Substitutions in a minibinder against YtkD

The target is the bacterial putative 8-oxo-dGTP diphosphatase YtkD.

Target sequence: MEFRTYPFGEVGQYFSADIMAVYKGRWLFCMHRERETWEHPSGYIEVGETPMEAAKRELYEETGAIDFEIEPLCDYYIDGDLNGTHFRGGGQVYLAVVHKLGALPRGSEMRKVGLFDHLPEKLTYPILREYFPIAQEKWRSHTAG

Starting binder sequence: MDTEFAPTMFFLILRVMNMSDEDKKEISKQAEKVISLYESGKDTKEIQEAMKKLIKLVDKLSQ

Modelled complex:
Amino acid sequence: MEFRTYPFGEVGQYFSADIMAVYKGRWLFCMHRERETWEHPSGYIEVGETPMEAAKRELYEETGAIDFEIEPLCDYYIDGDLNGTHFRGGGQVYLAVVHKLGALPRGSEMRKVGLFDHLPEKLTYPILREYFPIAQEKWRSHTAG
Amino acid sequence: MDTEFAPTMFFLILRVMNMSDEDKKEISKQAEKVISLYESGKDTKEIQEAMKKLIKLVDKLSQ
């Protein structure tokens, strides 16, 4: 199985919209009701949605973020094989700077959110370590002065 | 067609990519059952049951 990052837009077709969100200078993560691990806001792009529309929807649905700025970060692509069946697909990653965080919406699959200075130790998607540095660098560019 | 299969499998792959070879082998056995059921294209309820077992196995091994 291989995982690669690409400049934003270069993969061209996406299954997932993924958001690296910052709130009050810290990374905003969520915890699924059935899990004990932290995950970034993310989800499948629905029929008729652009990746940006899915990113905004997922960010709200999974964290309750109401007021935010969102921008392109990068693409990723997976190419793997599981028992002779190939899995290929891309995701599109955004950086979001959240200004107002509301309650988790009714019916959310997430039970809580958390704020972190670093990546949580227990990640639902450990592969996140591969592109989190890109998010950190982009965030530093917002705060460099 | 069952639109939940593809997104579920995609996110499961993202979860398991960095797991040990031993854990991947265990997951692959259950995944093979899910994929085989899906490719036969017959029983949506049976696919969903097998998928739930796969998700629970991944949850257990991710702890």
């Amino acid at each position: 199985m291989e995982f690669r990052t690409y400049p934003f837009g270069e993969v061209g077709q996406y299954f997932s919209a993924d958001i690296m969100a910052v709130y009050k200078g810290r990374w905003l993560f969520c915890m699924h009701r059935e899990r004990e691990t932290w995950e970034h806001p993310s989800g499948y792009i629905e029929v008729g949605e652009t990746p940006m529309e899915a990113a905004k929807r997922e960010l709200y649905e999974e964290t309750g973020a109401i007021d935010f700025e969102i921008e392109p970060l990068c693409d990723y692509y997976i190419d793997g094989d599981l028992n002779g069946t190939h899995f290929r697909g891309g995701g599109q990653v955004y950086l979001a700077v959240v200004h107002k965080l509301g309650a988790l919406p009714r019916g959310s699959e997430m039970r809580k959110v958390g704020l972190f200075d670093h990546l949580p130790e227990k990640l639902t998607y450990p592969i996140l370590r591969e592109y989190f540095p890109i998010a950190q660098e982009k965030w530093r560019s917002h705060t460099a002065g | 067609m069952d639109t939940e299969f593809a997104p579920t499998m995609f996110f499961l792959i993202l979860r398991v990519m960095n797991m040990s070879d031993e854990d991947k082998k265990e997951i692959s056995k259950q995944a093979e059952k899910v994929i085989s059921l899906y490719e036969s294209g017959k029983d949506t309820k049976e696919i969903q049951e097998a998928m739930k077992k796969l998700i629970k196995l991944v949850d257990k091994l991710s702890q």

All structures and binding effects here are model predictions, not experimental findings.

What happens when the starting binder takes Phe11 to Asp and Ala31 to Phe?

Result: The modelled interface deteriorates. Phe11, in the first helix, lies against target Ser16, Gly43, Tyr44 and Tyr125. Asp keeps only the tyrosines, hydrogen bonding to Tyr125. In the second helix, Phe31 extends the contact with target Leu82 to Thr85 and Phe87. These gains may not repay the loss of the ring at 11. The starting design remains the running best.

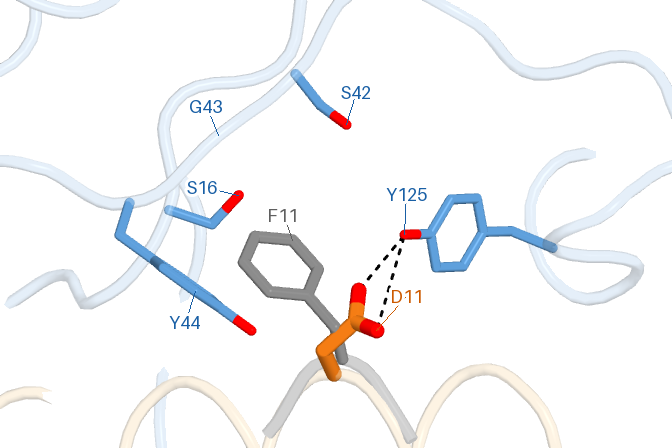
Phe11 to Asp near target Ser16, Gly43, Tyr44 and Tyr125, with the old side chain gray, the new one orange and target residues blue. Only one of the repeated predictions is pictured each time, with dashes for its possible hydrogen bonds; some don't hold up in repeat predictions, and the text doesn't count them.

How does the binder fare with Ser28 to Glu and Asp59 to Gly?

Result: The pair is predicted to destabilize the complex greatly, leaving no reliable binding pose. Ser28 only grazes target Leu82 and Asn83, while Asp59, in the third helix, forms a salt bridge with target Arg35. Glycine gives up that bridge and may loosen the helix, though either substitution could be responsible.

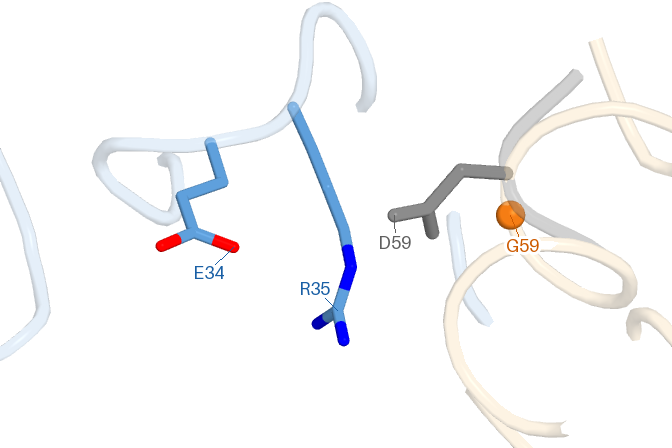
Asp59 to Gly, laid onto the earlier pose, beside target Glu34 and Arg35.

What follows from Arg15 to His with Asn18 to Ile?

Result: This design is computed to be highly unfavorable, and its placement is uncertain. Binder Arg15 rests on target Thr124 and Tyr125, close to the like charge of Arg35. Asn18, in the following loop, brushes target Pro126 and Ile127. Histidine should ease the repulsion, but its ring may fit less well than a flexible chain.

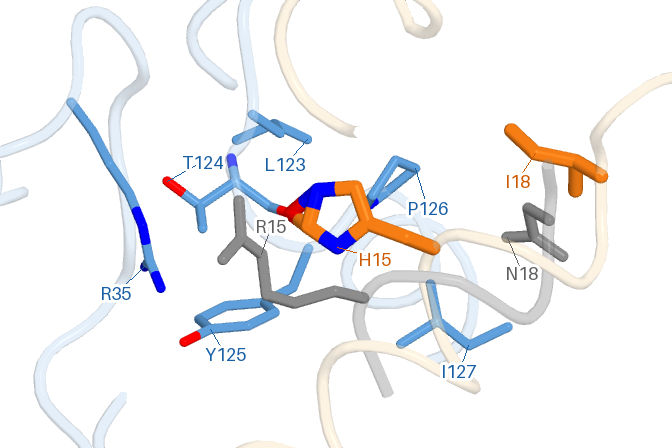
Arg15 to His and Asn18 to Ile near target Arg35 and Thr124 through Ile127.

What is the effect of Ile13 to Met and Glu32 to Lys?

Result: The modelled interface deteriorates sharply, with no dependable pose. Binder Ile13 sits among hydrophobic target residues Met1, Ile78, Leu82 and Phe87, and Glu32 hydrogen bonds to target Asn83. Methionine stays nonpolar but changes the shape, while lysine cannot accept a hydrogen bond through its side chain. Either could matter.

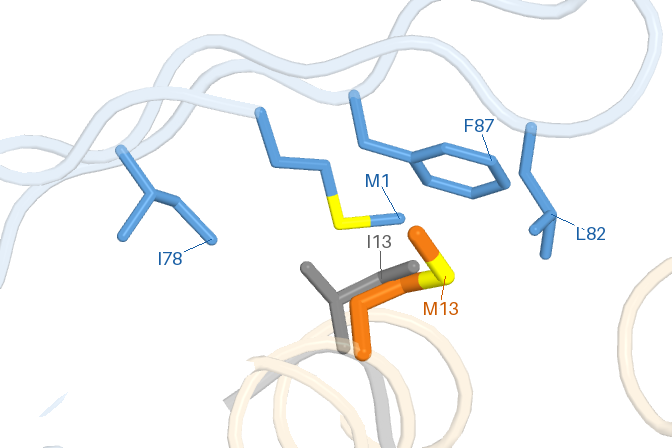
Ile13 to Met, laid onto the earlier pose, among target Met1, Ile78, Leu82 and Phe87.

How do Pro7 to Asn and Arg15 to Asn affect the complex?

Result: They are predicted to destabilize it severely, and the binder finds no clear position. Binder Pro7 leans on target Tyr44. Both substitutions put a short polar group where nonpolar carbons meet a tyrosine, and Asn15 may be too short to cover target Thr124 and Tyr125 as arginine does.

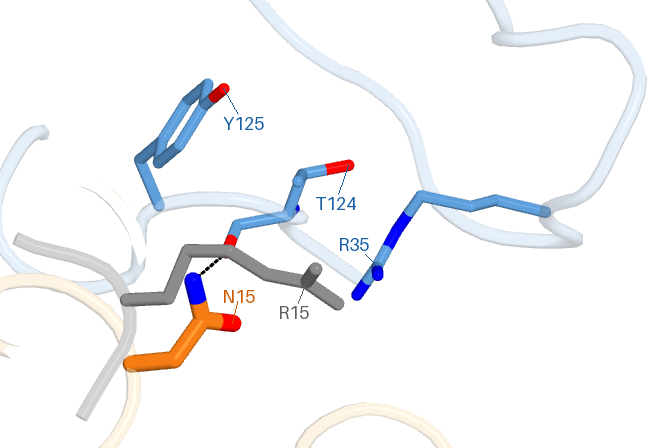
Arg15 to Asn beside target Arg35, Thr124 and Tyr125.

What comes of Ile35 to Phe and Glu39 to Ser?

Result: The modelled interface is essentially unchanged. Binder Ile35, in the second helix, meets target Thr85 and Phe87, whereas Phe35 meets only Thr85. Ser39 loses the glutamate's faint contact with Thr85. This edge of the interface seems tolerant, but neither substitution is kept.

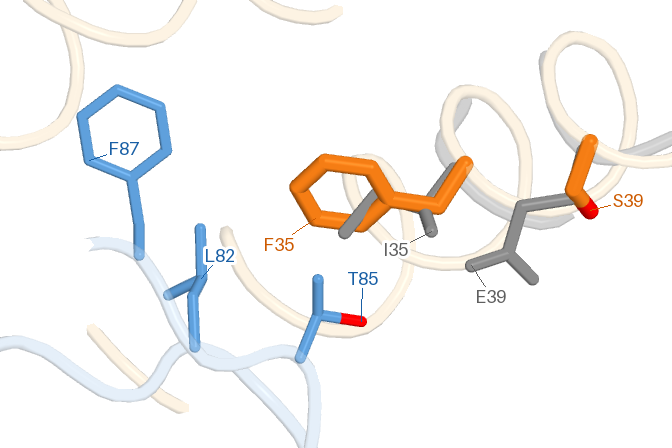
Ile35 to Phe and Glu39 to Ser near target Leu82, Thr85 and Phe87.

How does a design with Pro7 to Ala and Phe10 to Asp compare?

Result: It is computed to be very unfavorable, with no trustworthy pose. Binder Phe10 fills a largely nonpolar site formed by target Phe15, Ser16, Tyr76, Ile78, Gly89 and Gly90. Burying a carboxylate there would be costly, a likelier explanation than trimming the proline beside target Tyr44.

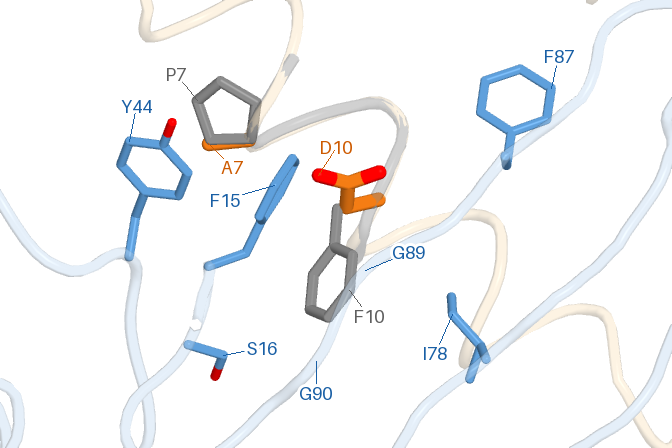
Phe10 to Asp and Pro7 to Ala, laid onto the earlier pose, with target Phe15, Tyr44, Ile78 and Gly89.

What happens with Phe10 to Leu and Asn18 to Asp?

Result: The modelled interface improves. Leu10 keeps target Phe15, Ile78 and Gly89, trading Ser16, Tyr76 and Gly90 for Phe87 and Arg88. Asp18 settles against target Pro126. Nearby, binder Phe11 gains target Phe15 and binder Ile13 gains target Gly80. A smaller hydrophobic residue may let the helix seat better, although Asp18 could share the credit. Both substitutions are carried forward in the new running best.

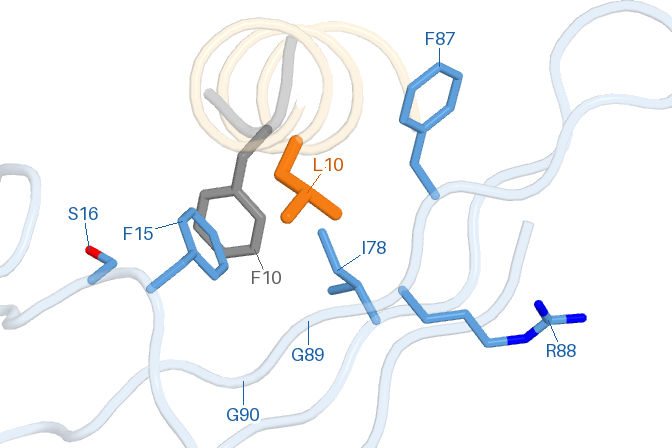
Phe10 to Leu among target Phe15, Ser16, Ile78 and Phe87 through Gly90.

What do Leu14 to Ala and Glu32 to Gln do to this running best?

Result: Together they are predicted to destabilize the complex. Binder Leu14 reaches target Phe3, Tyr76, Ile78, Tyr125 and Ile127, while alanine reaches only Ile127. Gln32 preserves the hydrogen bond to target Asn83, so the emptied hydrophobic pocket is the more probable cause.

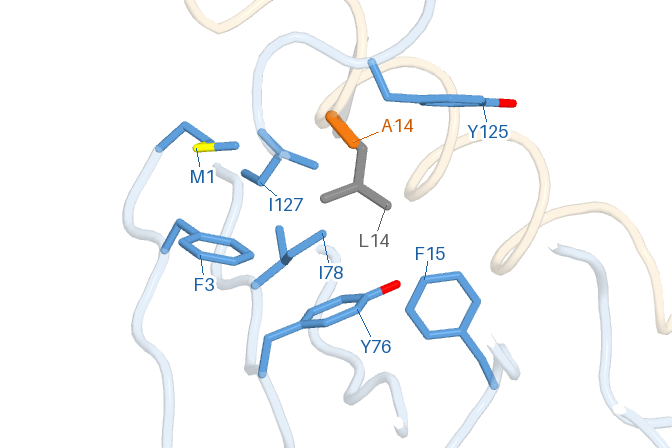
Leu14 to Ala among target Phe3, Tyr76, Ile78, Tyr125 and Ile127.

How does the binder respond to Ser28 to Asn and Glu32 to Lys?

Result: The change is computed to be strongly unfavorable, and no convincing pose emerges. In the running best, both positions hydrogen bond to target Asn83, Ser28 by a backbone bond. Lys32 has now accompanied a lost pose twice, suggesting that Asn83 prefers an acceptor such as Glu or Gln, though lysine is not tested alone.

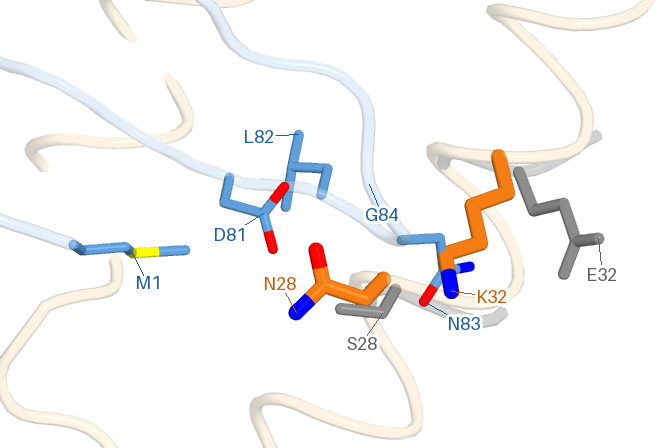
Ser28 to Asn and Glu32 to Lys, laid onto the earlier pose, near target Leu82, Asn83 and Gly84.

What follows from Thr8 to Ile and Phe11 to Val?

Result: The modelled interface deteriorates. Binder Thr8 has no consistent target contact, and isoleucine only skims target Tyr44. Val11 holds target Tyr44 and Tyr125 but loses Phe15, Ser16 and Gly43. Since Asp also falls short here, the site appears to need the reach of a large side chain, beyond hydrophobicity alone.

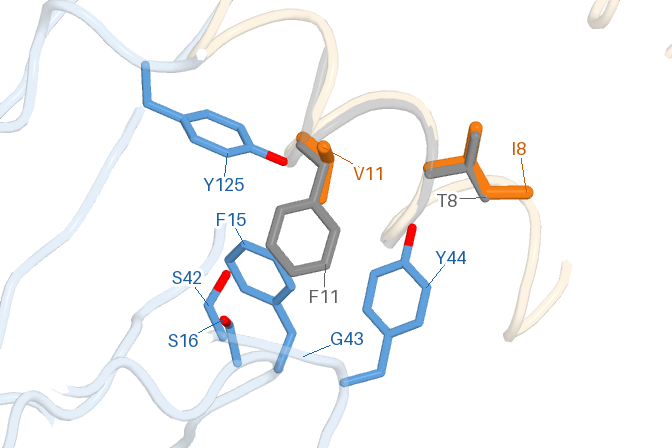
Phe11 to Val and Thr8 to Ile near target Phe15, Ser16, Gly43, Tyr44 and Tyr125.

What is the outcome of Phe11 to Pro and Ile55 to Leu?

Result: A large destabilization is predicted, with the binder's position unresolved. Ile55, in the third helix, hardly reaches target Arg35, and leucine is a mild replacement. Pro11 is more suspect, because it removes the ring from target Tyr44 and Tyr125 and breaks backbone hydrogen bonding in the main binding helix.

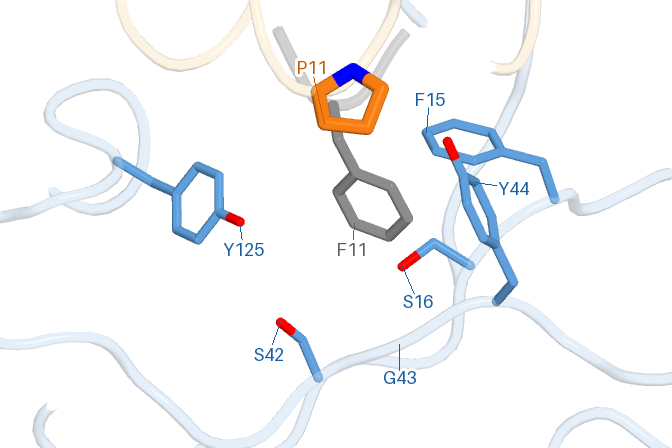
Phe11 to Pro near target Phe15, Ser16, Gly43, Tyr44 and Tyr125.

How do Met9 to Glu and Arg15 to Asn fare?

Result: The pair is computed to be deeply unfavorable and yields no reliable pose. Binder Met9 lies on target Phe87, an aromatic surface poorly suited to a carboxylate. Asn15 again shortens the side chain facing target Thr124 and Tyr125. Both may contribute.

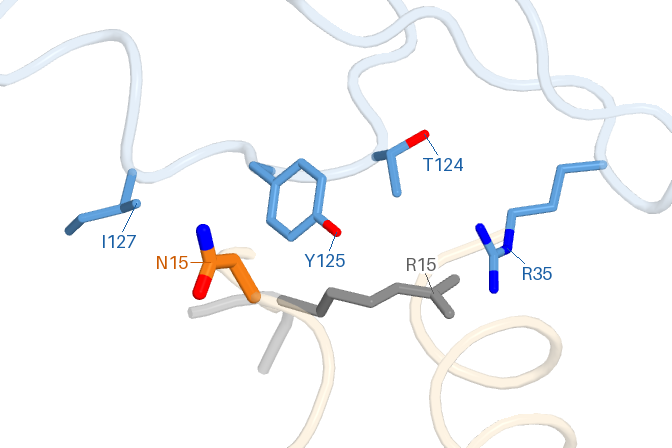
Arg15 to Asn, laid onto the earlier pose, near target Arg35, Thr124, Tyr125 and Ile127.

What happens with Leu10 to Pro and Glu39 to Tyr?

Result: The modelled interface deteriorates drastically, and the pose becomes uncertain. Binder Glu39 is peripheral, just brushing target Thr85. Leu10 is central, seated against target Phe15, Ile78 and Phe87, where proline would probably both underfill the site and distort the helix.

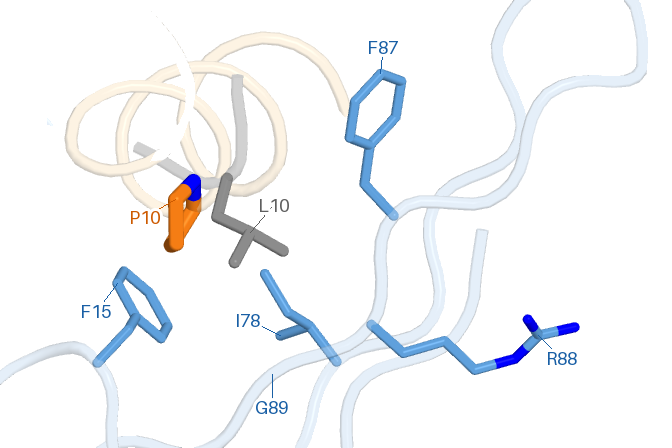
Leu10 to Pro, laid onto the earlier pose, among target Phe15, Ile78, Phe87, Arg88 and Gly89.

What is the effect of Leu10 to Gly and Ala31 to Glu?

Result: This design is predicted to destabilize the complex greatly. Glu31 keeps target Leu82 and adds a hydrogen bond to Thr85, but Gly10 scarcely meets target Phe15, Ile78 and Phe87. Binder Phe5 and Met9 also lose Phe87. An outlying polar bond seems unable to make up for a central cavity and a more flexible helix.

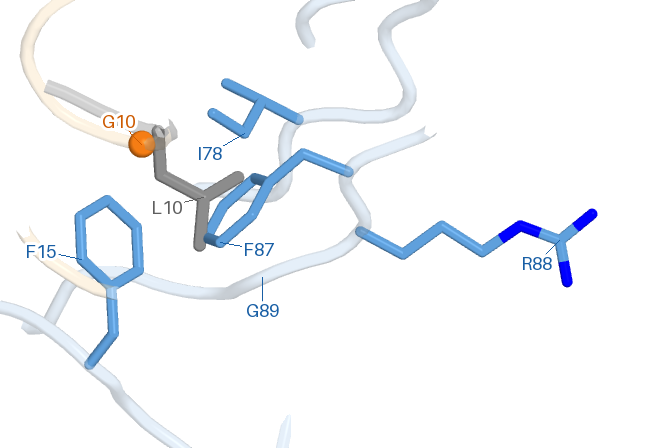
Leu10 to Gly among target Phe15, Ile78, Phe87, Arg88 and Gly89.

How does the complex respond to Leu14 to Val and Asp59 to Glu?

Result: The modelled interface deteriorates substantially. Val14 retains target Ile78, Tyr125 and Ile127 but loses Phe3 and Tyr76. Glu59 keeps the salt bridge with target Arg35 while approaching the like charge of Glu34. That repulsion and valine's weak helix preference may add to the cost, since the contacts at 14 alone do not explain a larger loss than with alanine.

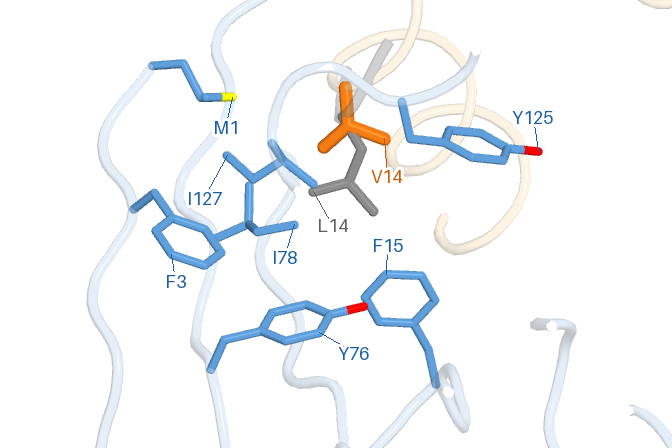
Leu14 to Val among target Phe3, Tyr76, Ile78, Tyr125 and Ile127.

What comes of Glu4 to Gln and Met9 to Asn?

Result: The computed effect is highly unfavorable, with no well-defined pose. Binder Glu4 has only a glancing contact with target Tyr44. Asn9, like Glu9 earlier, replaces a nonpolar chain on target Phe87 with a polar one, which suggests that this position needs to stay hydrophobic.

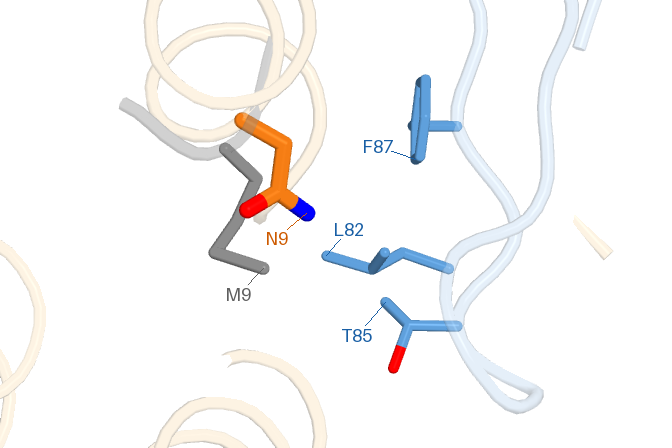
Met9 to Asn near target Leu82, Thr85 and Phe87.

How does a design with Glu4 to Asp and Leu14 to Phe compare?

Result: Severe destabilization is predicted. Asp4 gives up a slight contact with target Tyr44. Phe14 still meets target Phe3, Tyr76, Ile78 and Ile127 but loses Tyr125, and binder Met17 loses target Glu2 and Phe3. The ring may crowd a pocket that, judging also from Ala and Val, is sized for leucine.

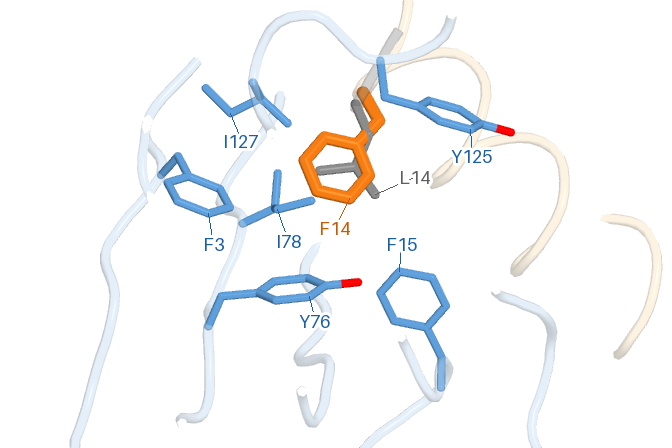
Leu14 to Phe among target Phe3, Tyr76, Ile78, Tyr125 and Ile127.

What happens with Pro7 to Asn and Arg15 to Gln?

Result: The pair is predicted to stabilize the complex. Asn7 keeps target Tyr44 and adds Phe15. Gln15 stays on target Thr124 and Tyr125 without placing a positive charge beside Arg35, which now lies more closely against binder Asp59. Glutamine may keep a reach and flexibility that Asn and His lack. Asn7 fared poorly alongside Asn15, but that was before Leu10 and Asp18, so the credit cannot be firmly divided. Both substitutions are carried forward.

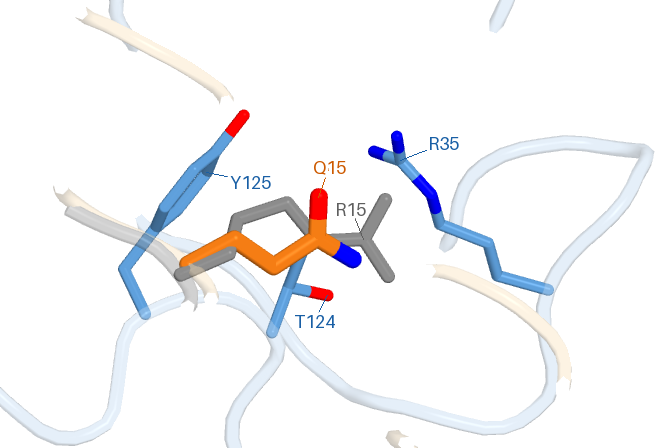
Arg15 to Gln beside target Arg35, Thr124 and Tyr125.

This last design is the best overall, and its confidently modelled interface is greatly improved over the start. It carries Pro7 to Asn, Phe10 to Leu, Arg15 to Gln and Asn18 to Asp.

Final binder sequence: MDTEFANTMLFLILQVMDMSDEDKKEISKQAEKVISLYESGKDTKEIQEAMKKLIKLVDKLSQ

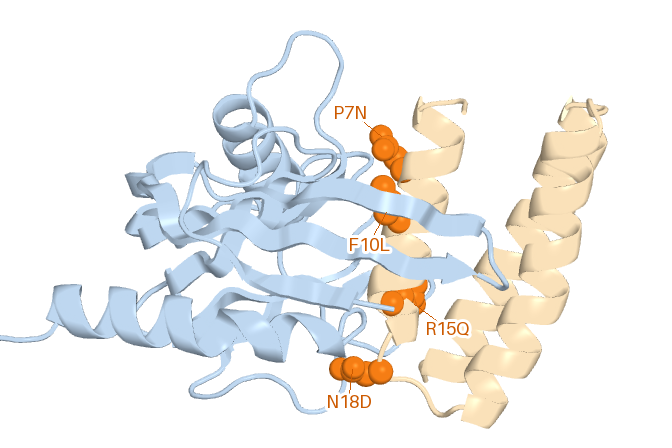
The whole final complex, with the target pale blue, the binder pale orange and side chains that differ from the start as orange spheres.

With the caution that every substitution is tested in a pair, the predictions favor an intact first helix with a closely fitted hydrophobic face. That means leucine at binder position 10 against target Phe15, Ile78 and Phe87, a large ring at 11 against target Tyr44 and Tyr125, and leucine at 14 against target Phe3, Tyr76 and Ile78. Nonpolar binder residues Met9, Ile13 and Met17 extend this face.

Around it, the predictions favor a neutral, flexible glutamine at binder position 15, a hydrogen bond acceptor at 32 for target Asn83, and aspartate at 59 for target Arg35. Asn7 and Asp18 are accommodated, and positions 35 and 39 allow some latitude. The models argue against proline or acidic residues at 10 and 11, glycine at 10, smaller or bulkier residues at 14, polar residues at 9, Asn or His at 15, and lysine at 32.